# A helical minibinder against a SiaC family domain

The starting design is a 63-residue minibinder that lays two helices against its target, a SiaC family regulatory phosphoprotein domain-containing protein from Gammaproteobacteria. Every structure and every effect on binding described here is computed, and none has been measured.

Target: MKFEKTQRTPLVELSPESCLIKGECYPENIAEWSGPVLESLKQTMVEADSEFKVDIELYYFNSSSAKFLFDFFEFLEGSSEEGKKIRINWRYRAEDDTMQEAGEDFQEDITACEFNLVIVEYPSEEQG

Starting design: MEELLEMRKELPQESLPTYKEYLRYKKAGKGESKEGRALIEKFDALAAIEKKVNEEIYRLRNQ

The two are predicted to dock like this:
Amino acid sequence: MKFEKTQRTPLVELSPESCLIKGECYPENIAEWSGPVLESLKQTMVEADSEFKVDIELYYFNSSSAKFLFDFFEFLEGSSEEGKKIRINWRYRAEDDTMQEAGEDFQEDITACEFNLVIVEYPSEEQG
Amino acid sequence: MEELLEMRKELPQESLPTYKEYLRYKKAGKGESKEGRALIEKFDALAAIEKKVNEEIYRLRNQ
């Protein structure tokens, strides 16, 4: 399942093995955007085997989108408590202090899933 | 544009702890209490300011 990137919403790619969230997230209505995303994640998790990888690479998210992130992580923790092995990679650029701090805050709160802070190099243009 | 980008970075620094505290009240069954409502109202006010900042950033980026 794929939710295409827009100027205000990230790319979301879902498979039985993984979830990728990449871009910026500040939609005009977080519930309208995130509802279908969370529903697709729930359906995908039913099909997932014992392991599931989550890669999150956000360059900005607004306060309203944090509601989605809290719900997203709560669902993942619930899935882990039910027996899935969930590995979350919070990916951020070395110079992005704001995203580093956000990741550290989430890492402190999330205890039922493996939560890694991952520094990435500059994303090249899609062909670089 | 630099001032707007700084503002949108600063707003979550206050709003996210506010929302986390609200979630603690909600989890304890107190989301509709006086304290819980005050927290979510504060969060919503900050988010409204942030929305205006992001609208201006969007406008400038598309011009």

On helix 1, the binder's Leu16 rests against target Phe61 and Ala66, while its Tyr19, Lys20 and Leu23 gather around target Phe70. On helix 2, the binder's Phe43 and Glu50 meet target Ser63, and its Asn54 lies against target Tyr26 and Tyr60. Binder Arg8 and Arg61 both form salt bridges with target Glu24.

Each variant is made from, and compared with, the best design so far, which we call the reference. Edits always name binder residues.

## The margins of the interface

We begin with Leu23Phe/Asn62Tyr, which is predicted to bind about as well as the starting design. The new phenylalanine keeps contact with target Phe70 and also reaches Glu74. At the end of helix 2, however, the tyrosine gives up the hydrogen bond to target Gln7 and finds no lasting partner. A gain may be offsetting a loss, or neither may matter much. The reference stays.

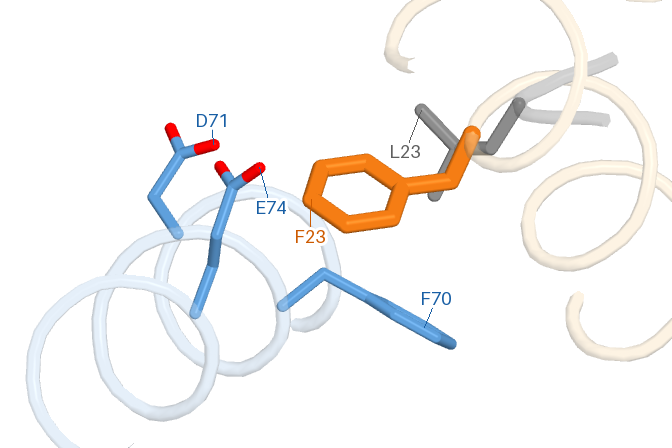
Leu23Phe near target Phe70, Asp71 and Glu74, with the old side chain gray, the new one orange and target residues blue, as in all the close-ups. Each close-up shows one of several predicted models, with close polar atoms joined by dashes; the text counts only contacts that most of the models share.

With Val53Ile, the modelled interface improves. Neither side chain makes steady contact with the target from this spot on helix 2, so the effect is presumably indirect. Binder Leu16 moves from target Phe61 and Ala66 toward Phe70 and Phe106, and binder Gln13 picks up target Thr98. Perhaps the extra methylene adjusts how the binder's helices fit together. This variant becomes the reference.

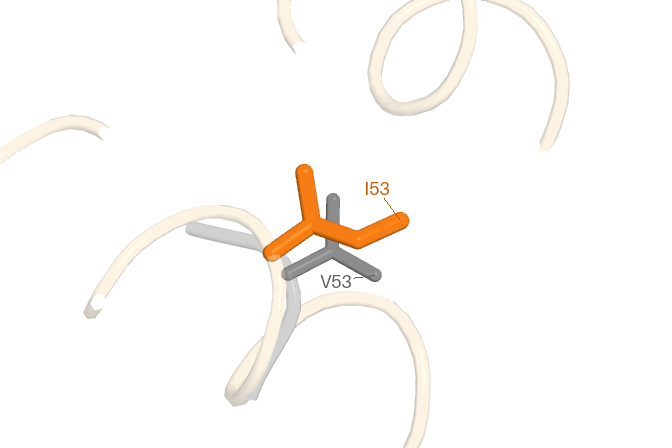
Val53Ile, with no target residue close enough to be drawn.

## Helix 1 and the surface around target Phe70

Arg8Lys/Leu16Ala/Leu23Ile is predicted to bind far worse, and the model can no longer place the binder with confidence. In the reference, binder Arg8 pairs with target Glu24 and leans on Tyr60, and binder Leu23 touches target Phe70. Binder Leu16 fills a patch formed by target Phe70, Ala102, Asp105 and Phe106. Alanine would leave much of that patch empty, a plausible cause, though the three edits cannot be separated.

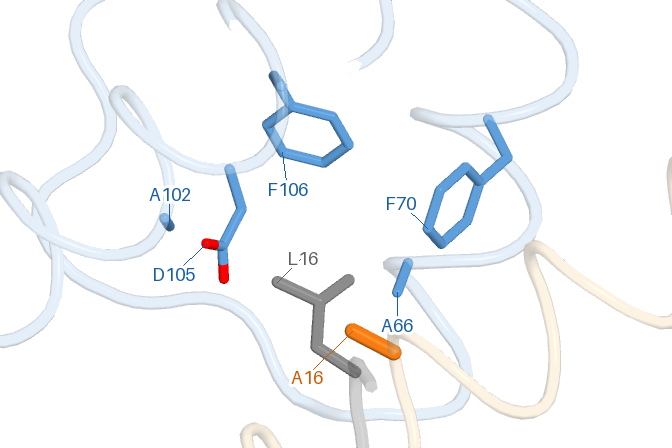
Leu16Ala beside target Ala66, Phe70, Ala102, Asp105 and Phe106.

Next comes Tyr19Ile/Asn54Leu, and the modelled interface deteriorates. Isoleucine still meets target Lys67 and Phe70, though with less surface to offer than a ring. Leucine stays against target Tyr26 and Tyr60 and adds Asn62, but cannot make asparagine's hydrogen bond to Tyr60. Binder Leu16 also slips back toward target Phe61 and Ala66. Either edit could be responsible, and neither is kept.

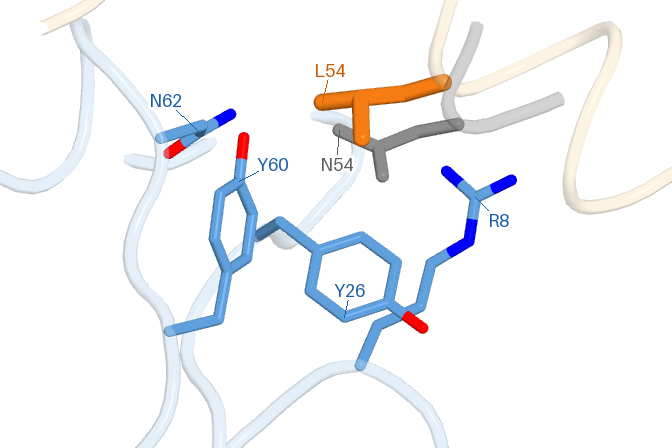
Asn54Leu among target Arg8, Tyr26, Tyr60 and Asn62.

Tyr19His/Leu23Phe brings a large deterioration in the modelled interface. Histidine retains tyrosine's partners, target Lys67 and Phe70, but this time the phenylalanine leaves Phe70 and only grazes Glu74. Binder Lys20 loses its hydrogen bond to the backbone of target Asp105. Leu23Phe was tolerated in an earlier combination, so suspicion falls on the smaller, more polar histidine, or on the pairing.

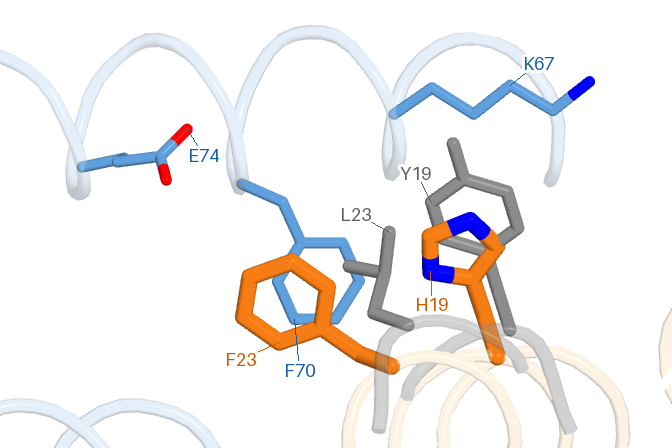
Tyr19His/Leu23Phe with target Lys67, Phe70 and Glu74.

The variant Leu16Phe/Glu50Ala is predicted to bind worse. The phenylalanine sits against target Phe61 and Ala66, away from the patch that leucine occupied, perhaps because the ring is too bulky for it. On helix 2, alanine removes glutamate's hydrogen bonds to target Tyr60 and Ser63 and merely brushes Tyr60. Both a nonpolar and a polar anchor are disturbed, and the reference stands.

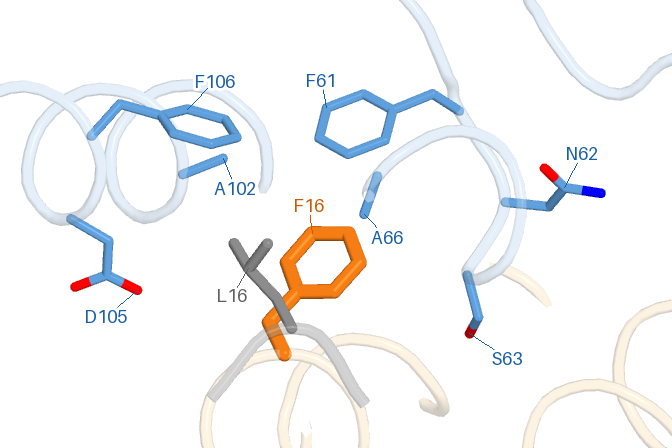
Leu16Phe with nearby target residues, including Phe61, Ala66, Ala102 and Phe106.

For Leu16Pro/Lys20Glu/Phe43Ser, predicted binding is far worse, and no reliable binding position emerges. We can only reason from the reference. Proline at position 16 would strain helix 1. Glutamate would put a negative charge where lysine pairs with target Glu108 and Asp109, and serine would remove the ring that lies against target Ser63 and Lys67. Any of these could be costly.

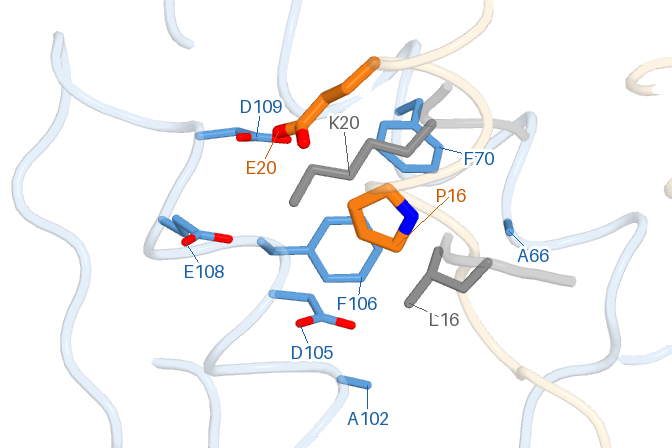
Lys20Glu and Leu16Pro laid onto the earlier design's pose, near target Phe70, Phe106, Glu108 and Asp109.

## The target's aromatic loops and neighbouring helices

With Lys9Gln/Asn54Arg, the modelled interface deteriorates. Glutamine gains a hydrogen bond to target Thr98, which lysine only skimmed. Arginine, though, keeps contact with target Tyr26 alone and loses Tyr60. The salt bridges from binder Arg8 and Arg61 to target Glu24 also disappear. A long, charged side chain at position 54 may unsettle this whole corner, although the glutamine's share is unknown.

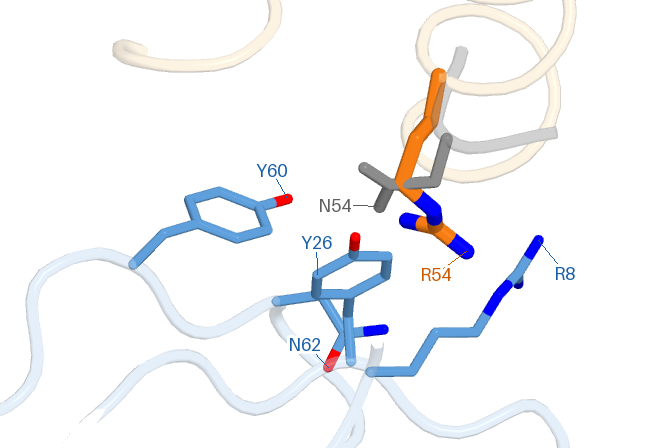
Asn54Arg beside target Arg8, Tyr26, Tyr60 and Asn62.

Leu16Ile/Ala47Gln/Tyr58Val is predicted to bind far better. Isoleucine holds target Phe70, Ala102, Asp105 and Phe106 while also reaching Phe61, so its branched shape seems to span a surface that leucine covers only in part. Glutamine extends to target Ser64, where alanine hardly reached Ser63. Valine lets go of target Gln7 but stays against target Arg8, which gains a salt bridge from binder Glu55, although that glutamate also comes close to the like-charged target Glu28. The credit belongs to the set, and all three edits enter the reference.

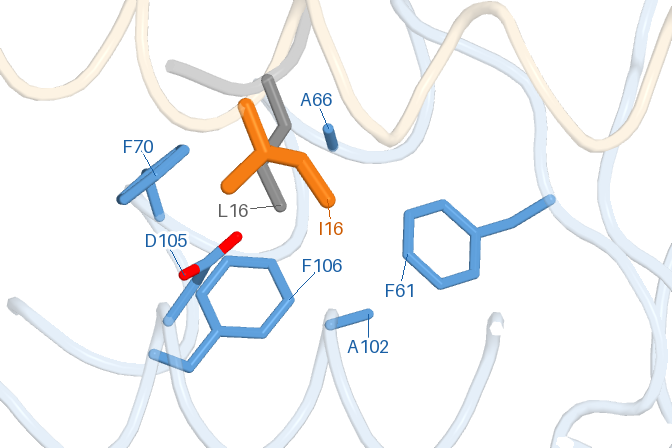
Leu16Ile among target Phe61, Ala66, Phe70, Ala102, Asp105 and Phe106.

The single edit Asn54Asp makes the modelled interface deteriorate sharply. Its contacts hardly explain this: aspartate stays against target Tyr26 and Tyr60, keeps the hydrogen bond to Tyr60 and adds one to Asn62, while binder Pro12 loses touch with that same target asparagine. The likely cost is taking a negative charge out of water and placing it between aromatic rings. Together with the leucine and arginine variants, this suggests that the site suits a compact, polar, uncharged side chain. Asparagine stays.

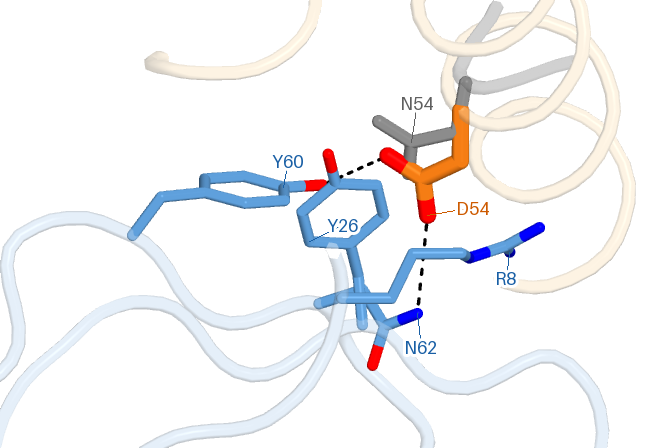
Asn54Asp with target Arg8, Tyr26, Tyr60 and Asn62.

Lys20Asp/Glu50Ala/Arg61Asn is predicted to bind far worse, leaving the binder's placement uncertain. These edits remove the lysine that pairs with target Glu108 and Asp109, the glutamate that hydrogen-bonds to target Ser63, and the arginine that engages target Glu24 and Tyr26. An acid at position 20 would again face acids on the target, but we cannot assign the result to that alone.

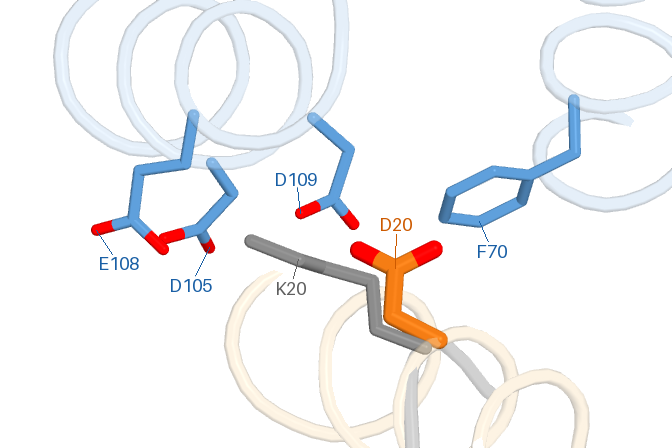
Lys20Asp laid onto the earlier design's pose, facing target Phe70, Asp105, Glu108 and Asp109.

Under Ile16Leu/Phe43Ala, the modelled interface deteriorates greatly. The restored leucine touches only target Phe61 and Ala66, and alanine loses phenylalanine's hold on target Ser63 and Lys67. Binder Lys9 and Gln13 also come away from target Thr98. The result fits a preference for isoleucine at position 16, but the missing ring could matter just as much. The reference keeps both of its residues.

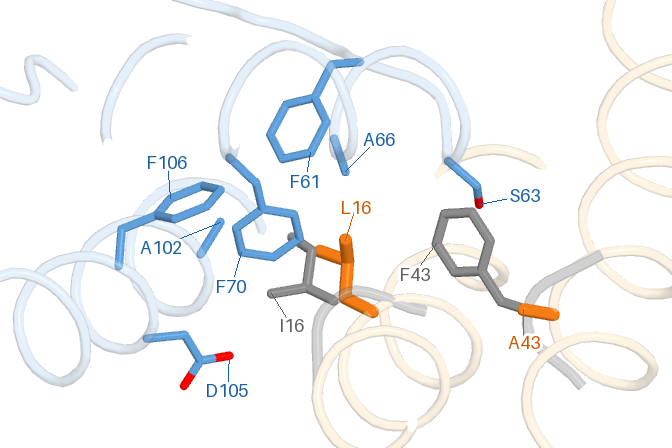
Ile16Leu/Phe43Ala with target residues including Phe61, Ser63, Ala66, Phe70 and Phe106.

## Around target Ser63 and the polar rim

Pro12Ile/Glu50Asp is predicted to bind better. Isoleucine meets the same target residues as proline, Phe61 and Asn62, and should fit more comfortably within a helix. Aspartate gives up some of glutamate's packing but preserves the hydrogen bonds to the side chain and backbone of target Ser63. Binder Ser15 and Gln47 now settle against that serine too, suggesting that the shorter acid allows a closer fit. Neither edit is tested alone, and the pair joins the reference.

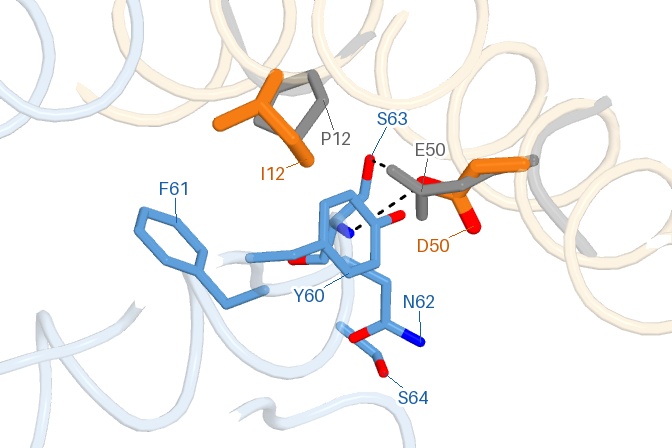
Glu50Asp and Pro12Ile along target Tyr60, Phe61, Asn62, Ser63 and Ser64.

Gln13Arg leaves the modelled interface essentially unchanged in quality. Glutamine's hydrogen bond to target Glu101 becomes a salt bridge, and arginine also lies against target Thr98. Water probably competes for these groups at the rim, so the ion pair offers little extra. Glutamine remains.

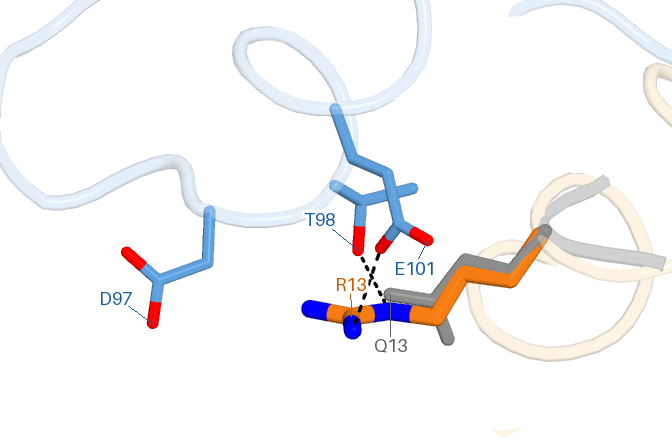
Gln13Arg near target Asp97, Thr98 and Glu101.

Gln13Asn/Leu46Phe/Ala47's successor Gln47Glu, that is, Gln13Asn/Leu46Phe/Gln47Glu, is predicted to bind much like the reference. Asparagine keeps the hydrogen bond to target Glu101, and phenylalanine, like leucine, only brushes target Ser63. Glutamate adds a hydrogen bond to target Ser64 and a salt bridge to Lys67, while binder Glu55 loses its bridge to target Arg8. The exchanges may simply balance, and the edits are not carried forward.

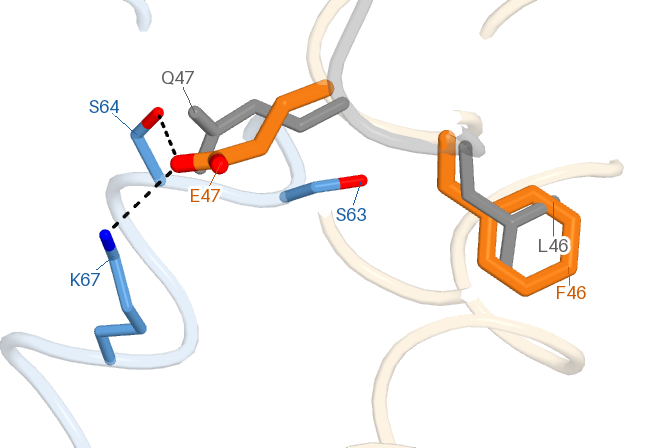
Gln47Glu and Leu46Phe beside target Ser63, Ser64 and Lys67.

With Ile49Gln, predicted binding is about the same. Neither residue has a steady partner on the target, and a new contact between binder Ile12 and target Tyr60 brings no evident benefit. The reference keeps isoleucine.

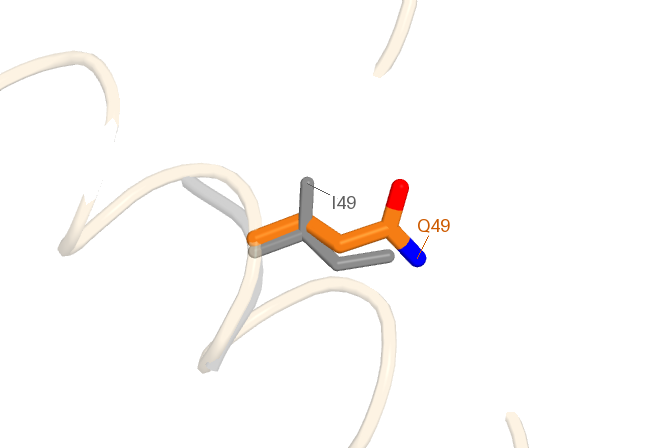
Ile49Gln, with no target residue near enough to be shown.

Lys20Arg also makes no appreciable difference to predicted binding. Arginine preserves lysine's contact with target Phe70, its hydrogen bond to the backbone of Asp105 and its salt bridge to Glu108, and adds bridges to Asp105 and Asp109. Having a positive charge here seems to matter more than how many acids it reaches. Lysine stays.

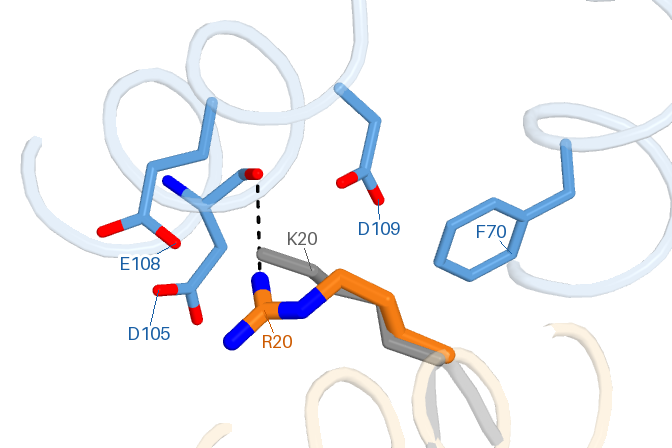
Lys20Arg with target Phe70, Asp105, Glu108 and Asp109.

## The interface as a whole

The best design carries Pro12Ile/Leu16Ile/Ala47Gln/Glu50Asp/Val53Ile/Tyr58Val. It is predicted to bind far better than the starting design, and its interface is modelled with confidence.

Final design: MEELLEMRKELIQESIPTYKEYLRYKKAGKGESKEGRALIEKFDALQAIDKKINEEIVRLRNQ

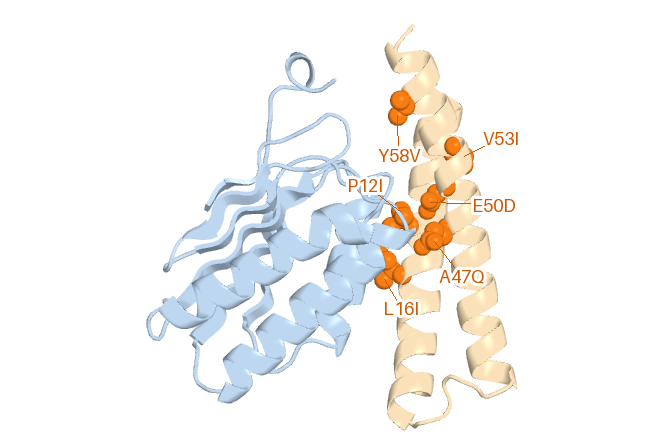
The whole final complex, with the target pale blue, the binder pale orange and the side chains that differ from the start as orange spheres.

So what does this target want? The predictions favor a nonpolar centre, with binder Ile16 spanning target Phe61, Phe70, Ala102 and Phe106, and binder Ile12 beside target Phe61. They favor keeping the binder's aromatic Tyr19 and Phe43 against target Lys67, with Ile53 as indirect support. Most of these preferences rest on combined edits.

Around that centre, they favor a short acid at binder position 50 to hydrogen-bond with target Ser63, and a neutral asparagine at 54 against target Tyr26 and Tyr60. The target's acidic patches are best met with positive charge: lysine or arginine at binder position 20 near target Glu108, and binder Arg8 and Arg61 at target Glu24. Binder positions 13, 46, 47 and 49 appear to allow some choice.

The predictions argue against acids at binder position 20, against alanine, proline or a bulky ring at 16, and against cutting back 19, 43 or 50 so far that their rings or hydrogen bonds are lost. The clearest single warning is a negative charge at 54, where even an added hydrogen bond comes with far worse predicted binding.